User: The target is Fluoroacetyl-CoA-specific thioesterase-like domain-containing protein, from bacteria.

Target sequence: MKSSLVPGLTAQVSVTVDDSLTVPAVSDAYPGFADMPRVFATGYMVAFAECAAMAVIAEHLDEGESSVGIDVNISHTAATAVGMTVTAHAELLEVDGKVLSFRVSLEDEAGPIGQGSHKRAVILRDRFDAGVAKRRDSAR

Starting nanobody, numbered sequentially: QLQLVESGGGLVQAGGSLRLSCTASGSKASMGWFRQGPGKEREFVAYINFIWGNKYYADSVKGRFTISRDNAKNTLYLQMNSLKSEDTAVYYCAAQRRIQGPRLVWGKGTRVTVSS

Predicted complex (target, then binder):
């Protein structure tokens, strides 16, 4: 982690909602989703908030480091139609060892659509991948 | 293009006060102060997020240092009170552009020396 990874860093990202980002398009593996309204999926809203948090820290990690999401507490308070643009904002609130705490908010052209908090852990990618492989192998 | 110009460094006795200034031209989302003491790595001192107005301080300076801004003058301040010899460092202004990624742009630094 670089010394420039400090509370107060911020970023925003935007996406235009297409059919692939709607609830019916999430996956056949999710019973009942196919019959849901064609609006921006809550799961993808959460994923997009993660993208904003990742953008905050992208230039402040050392080579070989990455981050993984470890906590999500985000409300989805308005539906966004296909063709509308969603903007996510993230602010780094706290650095506690390798644990990063963020404030997140999202809006579309009509106003706020979500807000909350998110935590990520900074990892060494090679060590993390080895640990995942070990976990998989111990369950076989 | 974002450009940062620090001023206000100098020699001060322990227990004294000093105010650093950083004039920043161009758009910015957040700004702050870092310092590098003799034989040390550069460390965070104070930072302000302009979108929500939140202010953040390193534990070593809480209660002694105050970060503030004057939007009309495009100037960031660091008021340093109750200075200690451990505060001796080169102080750097840093800023984050809103449209650019999260990368910090750095000033050239201003030297603060606290004498016993």
């Amino acid at each position: 982690m670089k010394s420039s990874l400090v509370p107060g860093l911020t970023a925003q990202v935007s996406v235009t909602v297409d059919d692939s980002l709607t609830v019916p398009a999430v996956s056949d593996a999710y019973p009942g989703f196919a019959d849901m309204p064609r609006v921006f999926a809550t799961g993808y809203m959460v994923a997009f908030a993660e993208c904003a948090a990742m953008a905050v820290i992208a230039e402040h990690l050392d080579e070989g480091e990455s981050s993984v999401g470890i906590d999500v507490n985000i409300s989805h308070t308005a539906a966004t139609a296909v063709g509308m643009t969603v903007t996510a904002h993230a602010e780094l609130l706290e650095v506690d060892g390798k644990v990063l705490s963020f404030r997140v908010s999202l809006e579309d052209e009509a106003g706020p659509i979500g807000q909350g908090s998110h935590k990520r852990a900074v990892i060494l990618r090679d060590r993390f991948d080895a640990g995942v492989a070990k976990r998989r192998d111990s369950a076989r | 293009q974002l450009q940062l110009v620090e001023s206000g460094g100098g020699l001060v006795q322990a227990g004294g006060s000093l105010r650093l200034s950083c004039t920043a031209s161009g758009s910015k989302a957040s700004m702050g102060w870092f310092r590098q003491g003799p034989g040390k790595e550069r460390e965070f001192v104070a930072y302000i997020n302009f979108i929500w107005g939140n202010k953040y301080y390193a534990d070593s300076v809480k209660g002694r240092f105050t970060i503030s801004r004057d939007n009309a003058k495009n100037t960031l301040y660091l008021q340093m009170n109750s200075l200690k010899s451990e505060d001796t460092a080169v102080y750097y202004c840093a800023a984050q552009r809103r449209i650019q990624g999260p990368r910090l742009v750095w000033g050239k630094g201003t030297r603060v020396t606290v004498s016993s």

Expert: All structures and binding effects described here are computed predictions, not laboratory measurements.

User: What does the binder edit Y56F do in the first round?

Expert: Predicted affinity is about unchanged, so the start remains the incumbent. Phe56 rests against the target's Pro7, Gly8 and Leu93 as tyrosine does, but cannot hydrogen-bond to Glu91. The hydroxyl appears dispensable.

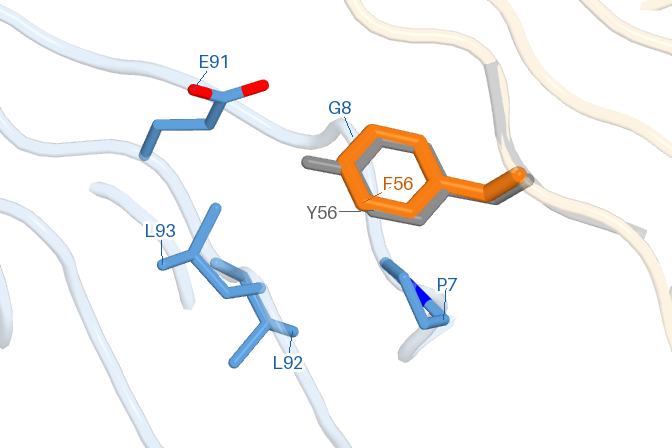
Y56F beside target Pro7, Gly8, Glu91 and Leu93, with the old side chain gray, the new one orange and target residues blue. Each close-up shows one of several predicted models, with close polar atoms joined by dashes; the text counts only contacts that most of the models share.

User: And N54Q?

Expert: It ranks worse. The binder's Asn54 hydrogen-bonds to target Glu91, whereas the glutamine cannot be placed reliably. The longer amide may fit that spacing poorly.

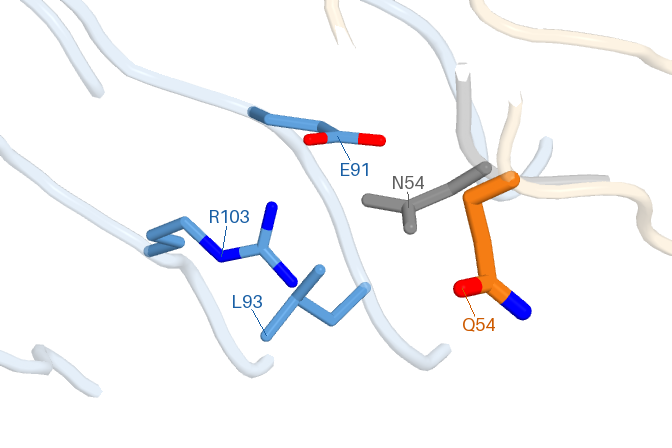
N54Q with target Glu91, Leu93 and Arg103.

User: What about P102S?

Expert: Predicted affinity increases greatly, making this the incumbent. The binder's Pro102 lies against target Ala55, Val56, Glu59 and His60. Serine keeps the Val56 contact and a backbone hydrogen bond to His60, while adding bonds to His60 and the Val56 backbone. A small polar residue probably satisfies groups at this helix end that proline cannot. Elsewhere, binder Ile99 now meets target Gln12 and pairs backbones with it, and binder Asn54 settles against target Glu91.

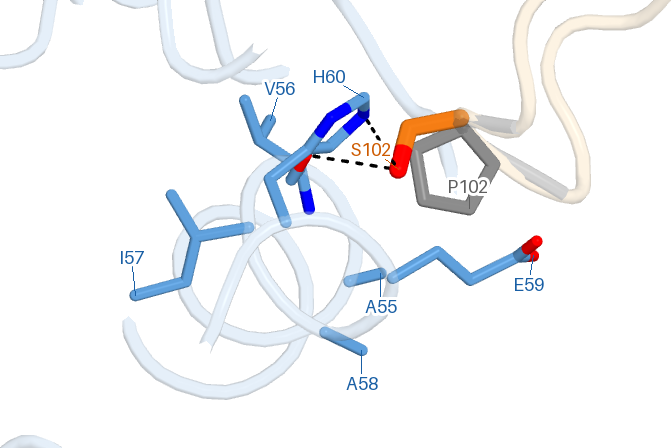
P102S with the target stretch from Ala55 to His60.

User: How does Y47W/N49F fare?

Expert: It scores far below the incumbent. Binder Tyr47 covers target Val6, Gly8 and Leu9, while binder Asn49 hydrogen-bonds to the Gly8 backbone. Neither replacement has a dependable modelled position. Added bulk may crowd this close fit, but the two effects cannot be separated.

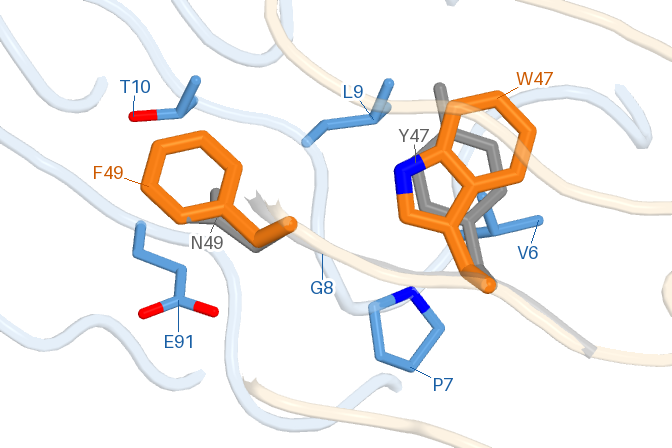
Y47W/N49F laid onto the earlier design's pose, with target Val6 to Thr10 and Glu91.

User: What happens with Y56S/L104T?

Expert: Predicted affinity decreases sharply. The edits remove the ring lying on target Pro7, Gly8 and Leu93 and shorten the side chain touching target His60. Where the new residues sit is uncertain. Since phenylalanine is tolerated at binder position 56, losing the ring is a plausible cause, though L104T may contribute.

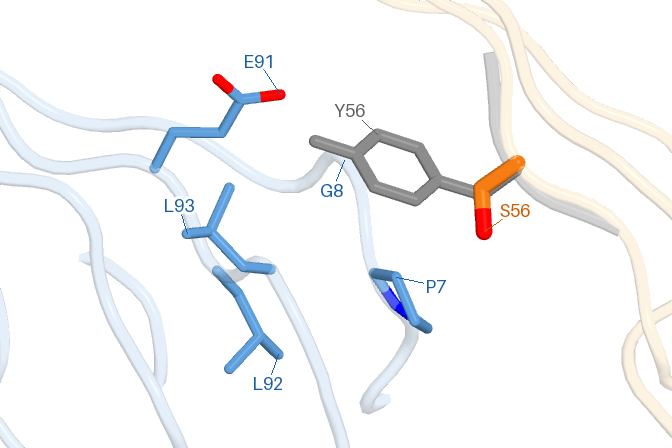
Y56S overlaid on the earlier pose, near target Pro7, Gly8, Glu91 and Leu93.

User: And N49F/R103P?

Expert: This pair ranks far worse. It gives up the binder's Asn49 hydrogen bond to target Gly8 and its Arg103 salt bridge to target Glu59, and neither new residue is placed with confidence. N49F recurs from round four, which casts suspicion on it, but proline could also distort the binder's loop.

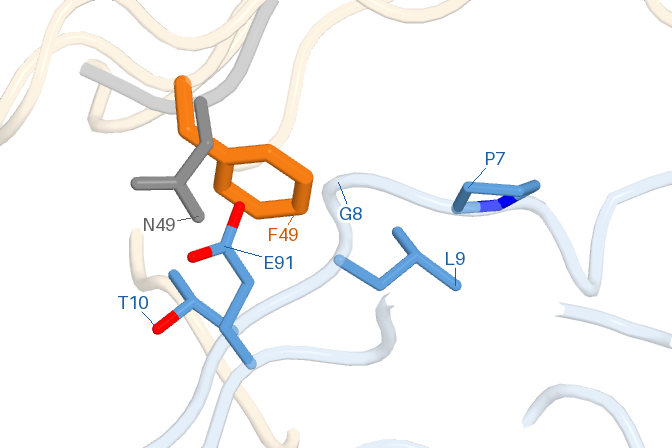
N49F superimposed on the earlier pose, near target Gly8, Thr10 and Glu91.

User: What does F50L/I99N give?

Expert: It scores above the incumbent and replaces it. Binder position 50 has no lasting target contact with either side chain. Asn99 only grazes target Gln12, losing isoleucine's backbone pairing, while binder Ser102 and Arg103 gain backbone hydrogen bonds to target Glu59. The loop may settle differently, but neither edit can be credited alone.

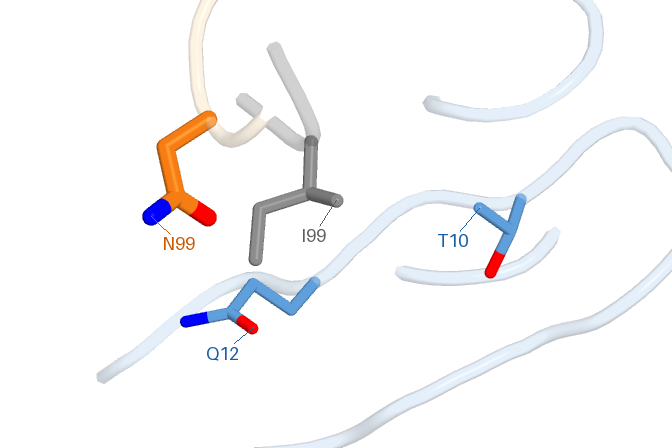
I99N with target Thr10 and Gln12.

User: How about Y47L/R103K?

Expert: Predicted affinity decreases. Leu47 keeps target Gly8 but no longer reaches Val6 or Leu9, and Lys103 touches target Glu59 without the salt bridge or backbone bond. Binder Phe44 also leaves target Pro7, although binder Asn99 gains a bond to target Gln12. Either edit could be responsible.

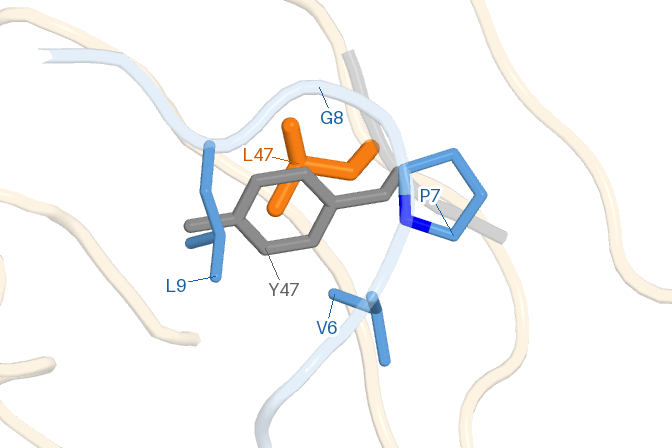
Y47L with target Val6, Pro7, Gly8 and Leu9.

User: What is the result of A29Y?

Expert: The variant ranks far worse. Binder Ala29 just brushes target Thr10, and tyrosine finds no stable partner. Binder Gln96 gains a bond to Thr10, but Phe44, Tyr47 and Asn49 lose packing against target Pro7, Val6 and Gly8, respectively. The large ring may shift the binder off that segment.

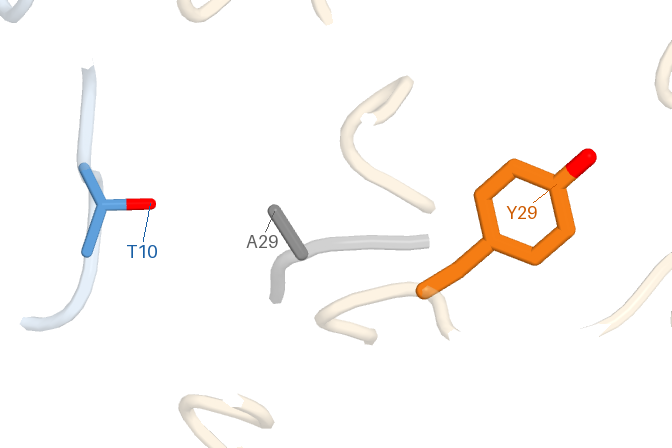
A29Y with target Thr10.

User: And R103L?

Expert: It scores level with the incumbent, which stays. Leu103 retains the packing and backbone hydrogen bond with target Glu59 but loses the salt bridge, suggesting that the charge matters little.

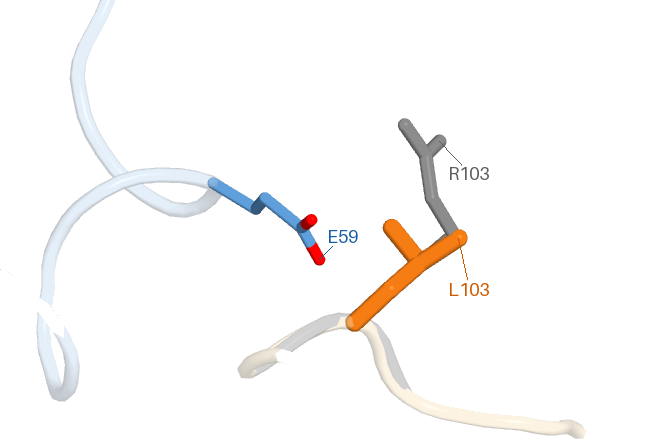
Binder edit R103L with target Glu59.

User: What does W52S do?

Expert: Predicted affinity increases, and this becomes the incumbent. Binder Trp52 leans on the target's Glu91 and Arg103, whereas serine hydrogen-bonds to Glu91. A small hydroxyl probably suits that carboxylate better than a bulky ring. The gain comes despite the binder's own Arg103 losing its backbone bond to target Glu59.

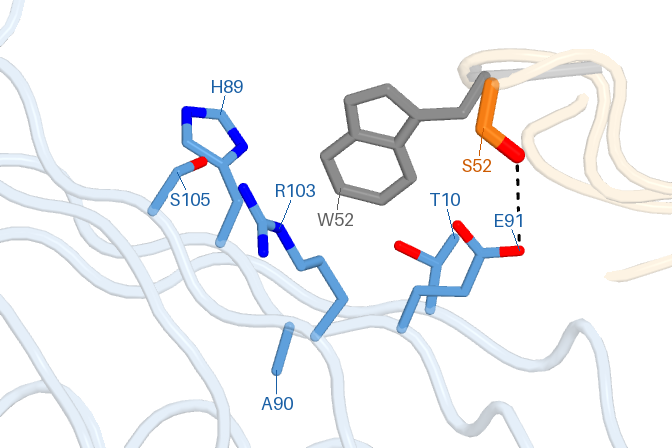
W52S with target Thr10, His89, Glu91 and Arg103.

User: How does S30A compare?

Expert: It ranks worse. Both residues only skim the target around Gly8, so direct contacts explain little. Binder Ser102 and Leu104 gain contacts, but Phe44 and Asn49 lose their packing on target Pro7 and Gly8, which may matter more.

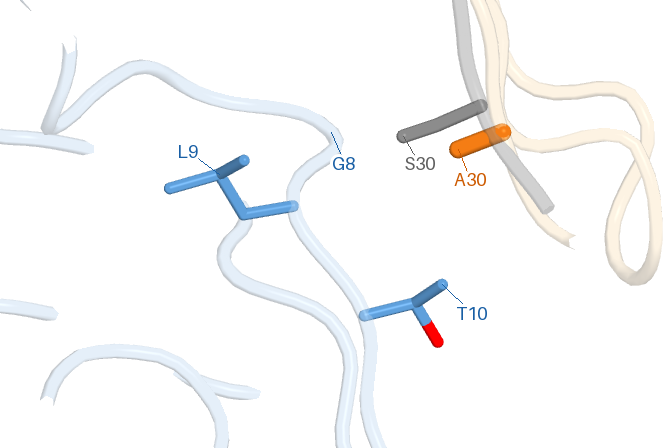
S30A with target Gly8, Leu9 and Thr10.

User: And S30N?

Expert: That scores far below the incumbent. Asn30 gains a hydrogen bond to the target's Gly8 backbone and binder Leu104 reaches target Ser4, while binder Arg42 loses its backbone bond to target Ser3. These changes do not readily explain so large a drop.

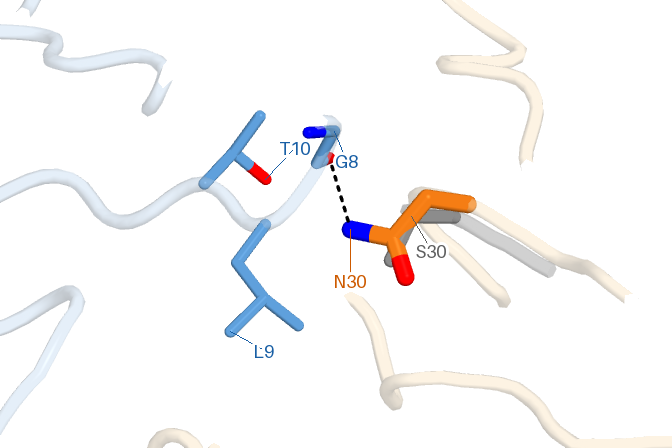
S30N beside target Gly8, Leu9 and Thr10.

User: What about Y47N/N49Q?

Expert: Predicted affinity decreases steeply. Asn47 trades the ring's coverage of target Val6, Gly8 and Leu9 for a hydrogen bond to the Pro7 backbone. Binder Gln49 touches target Gly8, Thr10 and Glu91 but lacks the bonds that the incumbent's asparagine makes to Gly8 and Glu91. Both losses could contribute.

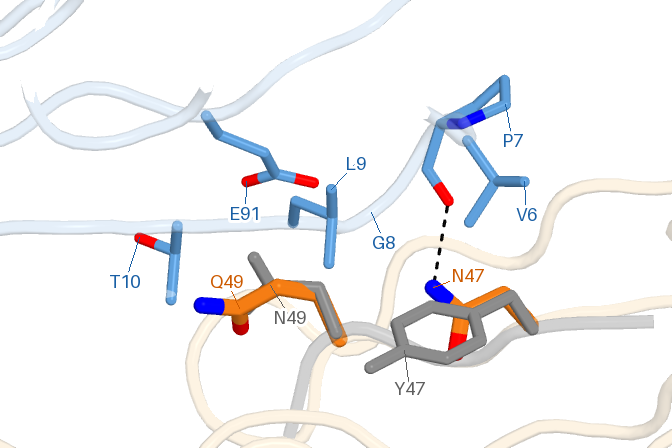
Y47N/N49Q with target Val6 to Thr10 and Glu91.

User: How does N49H do?

Expert: It ranks far worse. His49 still lies against target Gly8 and Glu91, but hydrogen-bonds to Thr10 instead of to them. The new bond apparently cannot replace those of asparagine.

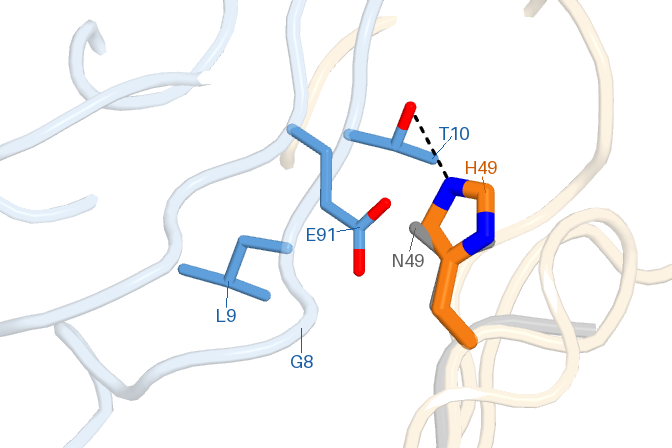
N49H with target Gly8, Thr10 and Glu91.

User: And N49Q alone?

Expert: It scores far below the incumbent, so this edit is costly even without Y47N. Gln49 again touches target Gly8, Thr10 and Glu91 without hydrogen bonding. Because the amide is retained, the likely problem is its extra reach.

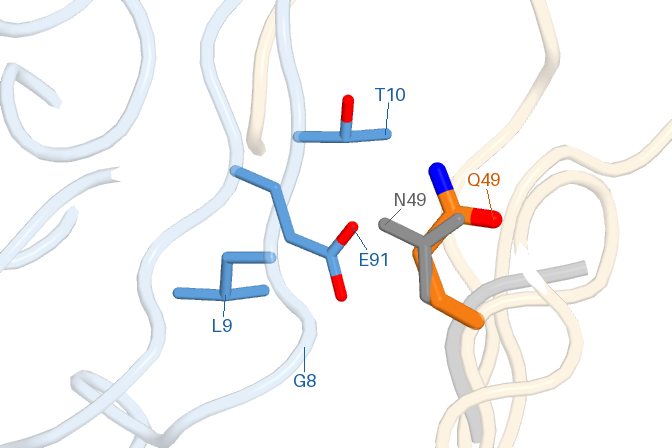
N49Q beside target Gly8, Thr10 and Glu91.

User: Which design is best overall?

Expert: The incumbent from round eleven, carrying F50L/W52S/I99N/P102S. It ranks far better than the start, and its interface is predicted with confidence.

Its sequence: QLQLVESGGGLVQAGGSLRLSCTASGSKASMGWFRQGPGKEREFVAYINLISGNKYYADSVKGRFTISRDNAKNTLYLQMNSLKSEDTAVYYCAAQRRNQGSRLVWGKGTRVTVSS

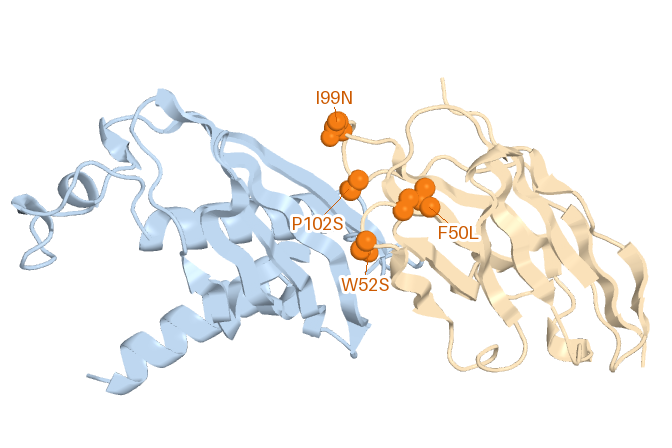
The final complex, with the target pale blue, the binder pale orange and side chains that differ from the start as orange spheres.

User: What does this target want from a binder?

Expert: The predictions favor aromatic cover over the target's Ser4 to Leu9 segment, supplied by binder Phe34, Phe44, Tyr47 and Tyr56, with phenylalanine also accepted at 56. Beside this patch, binder Gln96 bonds to the target's Thr10 backbone.

Around target Glu91, they favor short hydrogen-bonding side chains: binder Asn49, Ser52 and Asn54. Asn49 also holds the target's Gly8 backbone, and every variant replacing it ranks far worse. Near target Val56, Glu59 and His60, serine is strongly preferred to proline at binder position 102, while 103 accepts arginine or leucine. Leu50 and Asn99 are supported only as a pair.

The predictions argue against lengthening the binder's amides at 49 and 54, placing a large ring at 29, or exchanging Ser30 for alanine or asparagine. Removing the rings at 47 and 56 also looks unfavorable, though that evidence comes only from paired edits.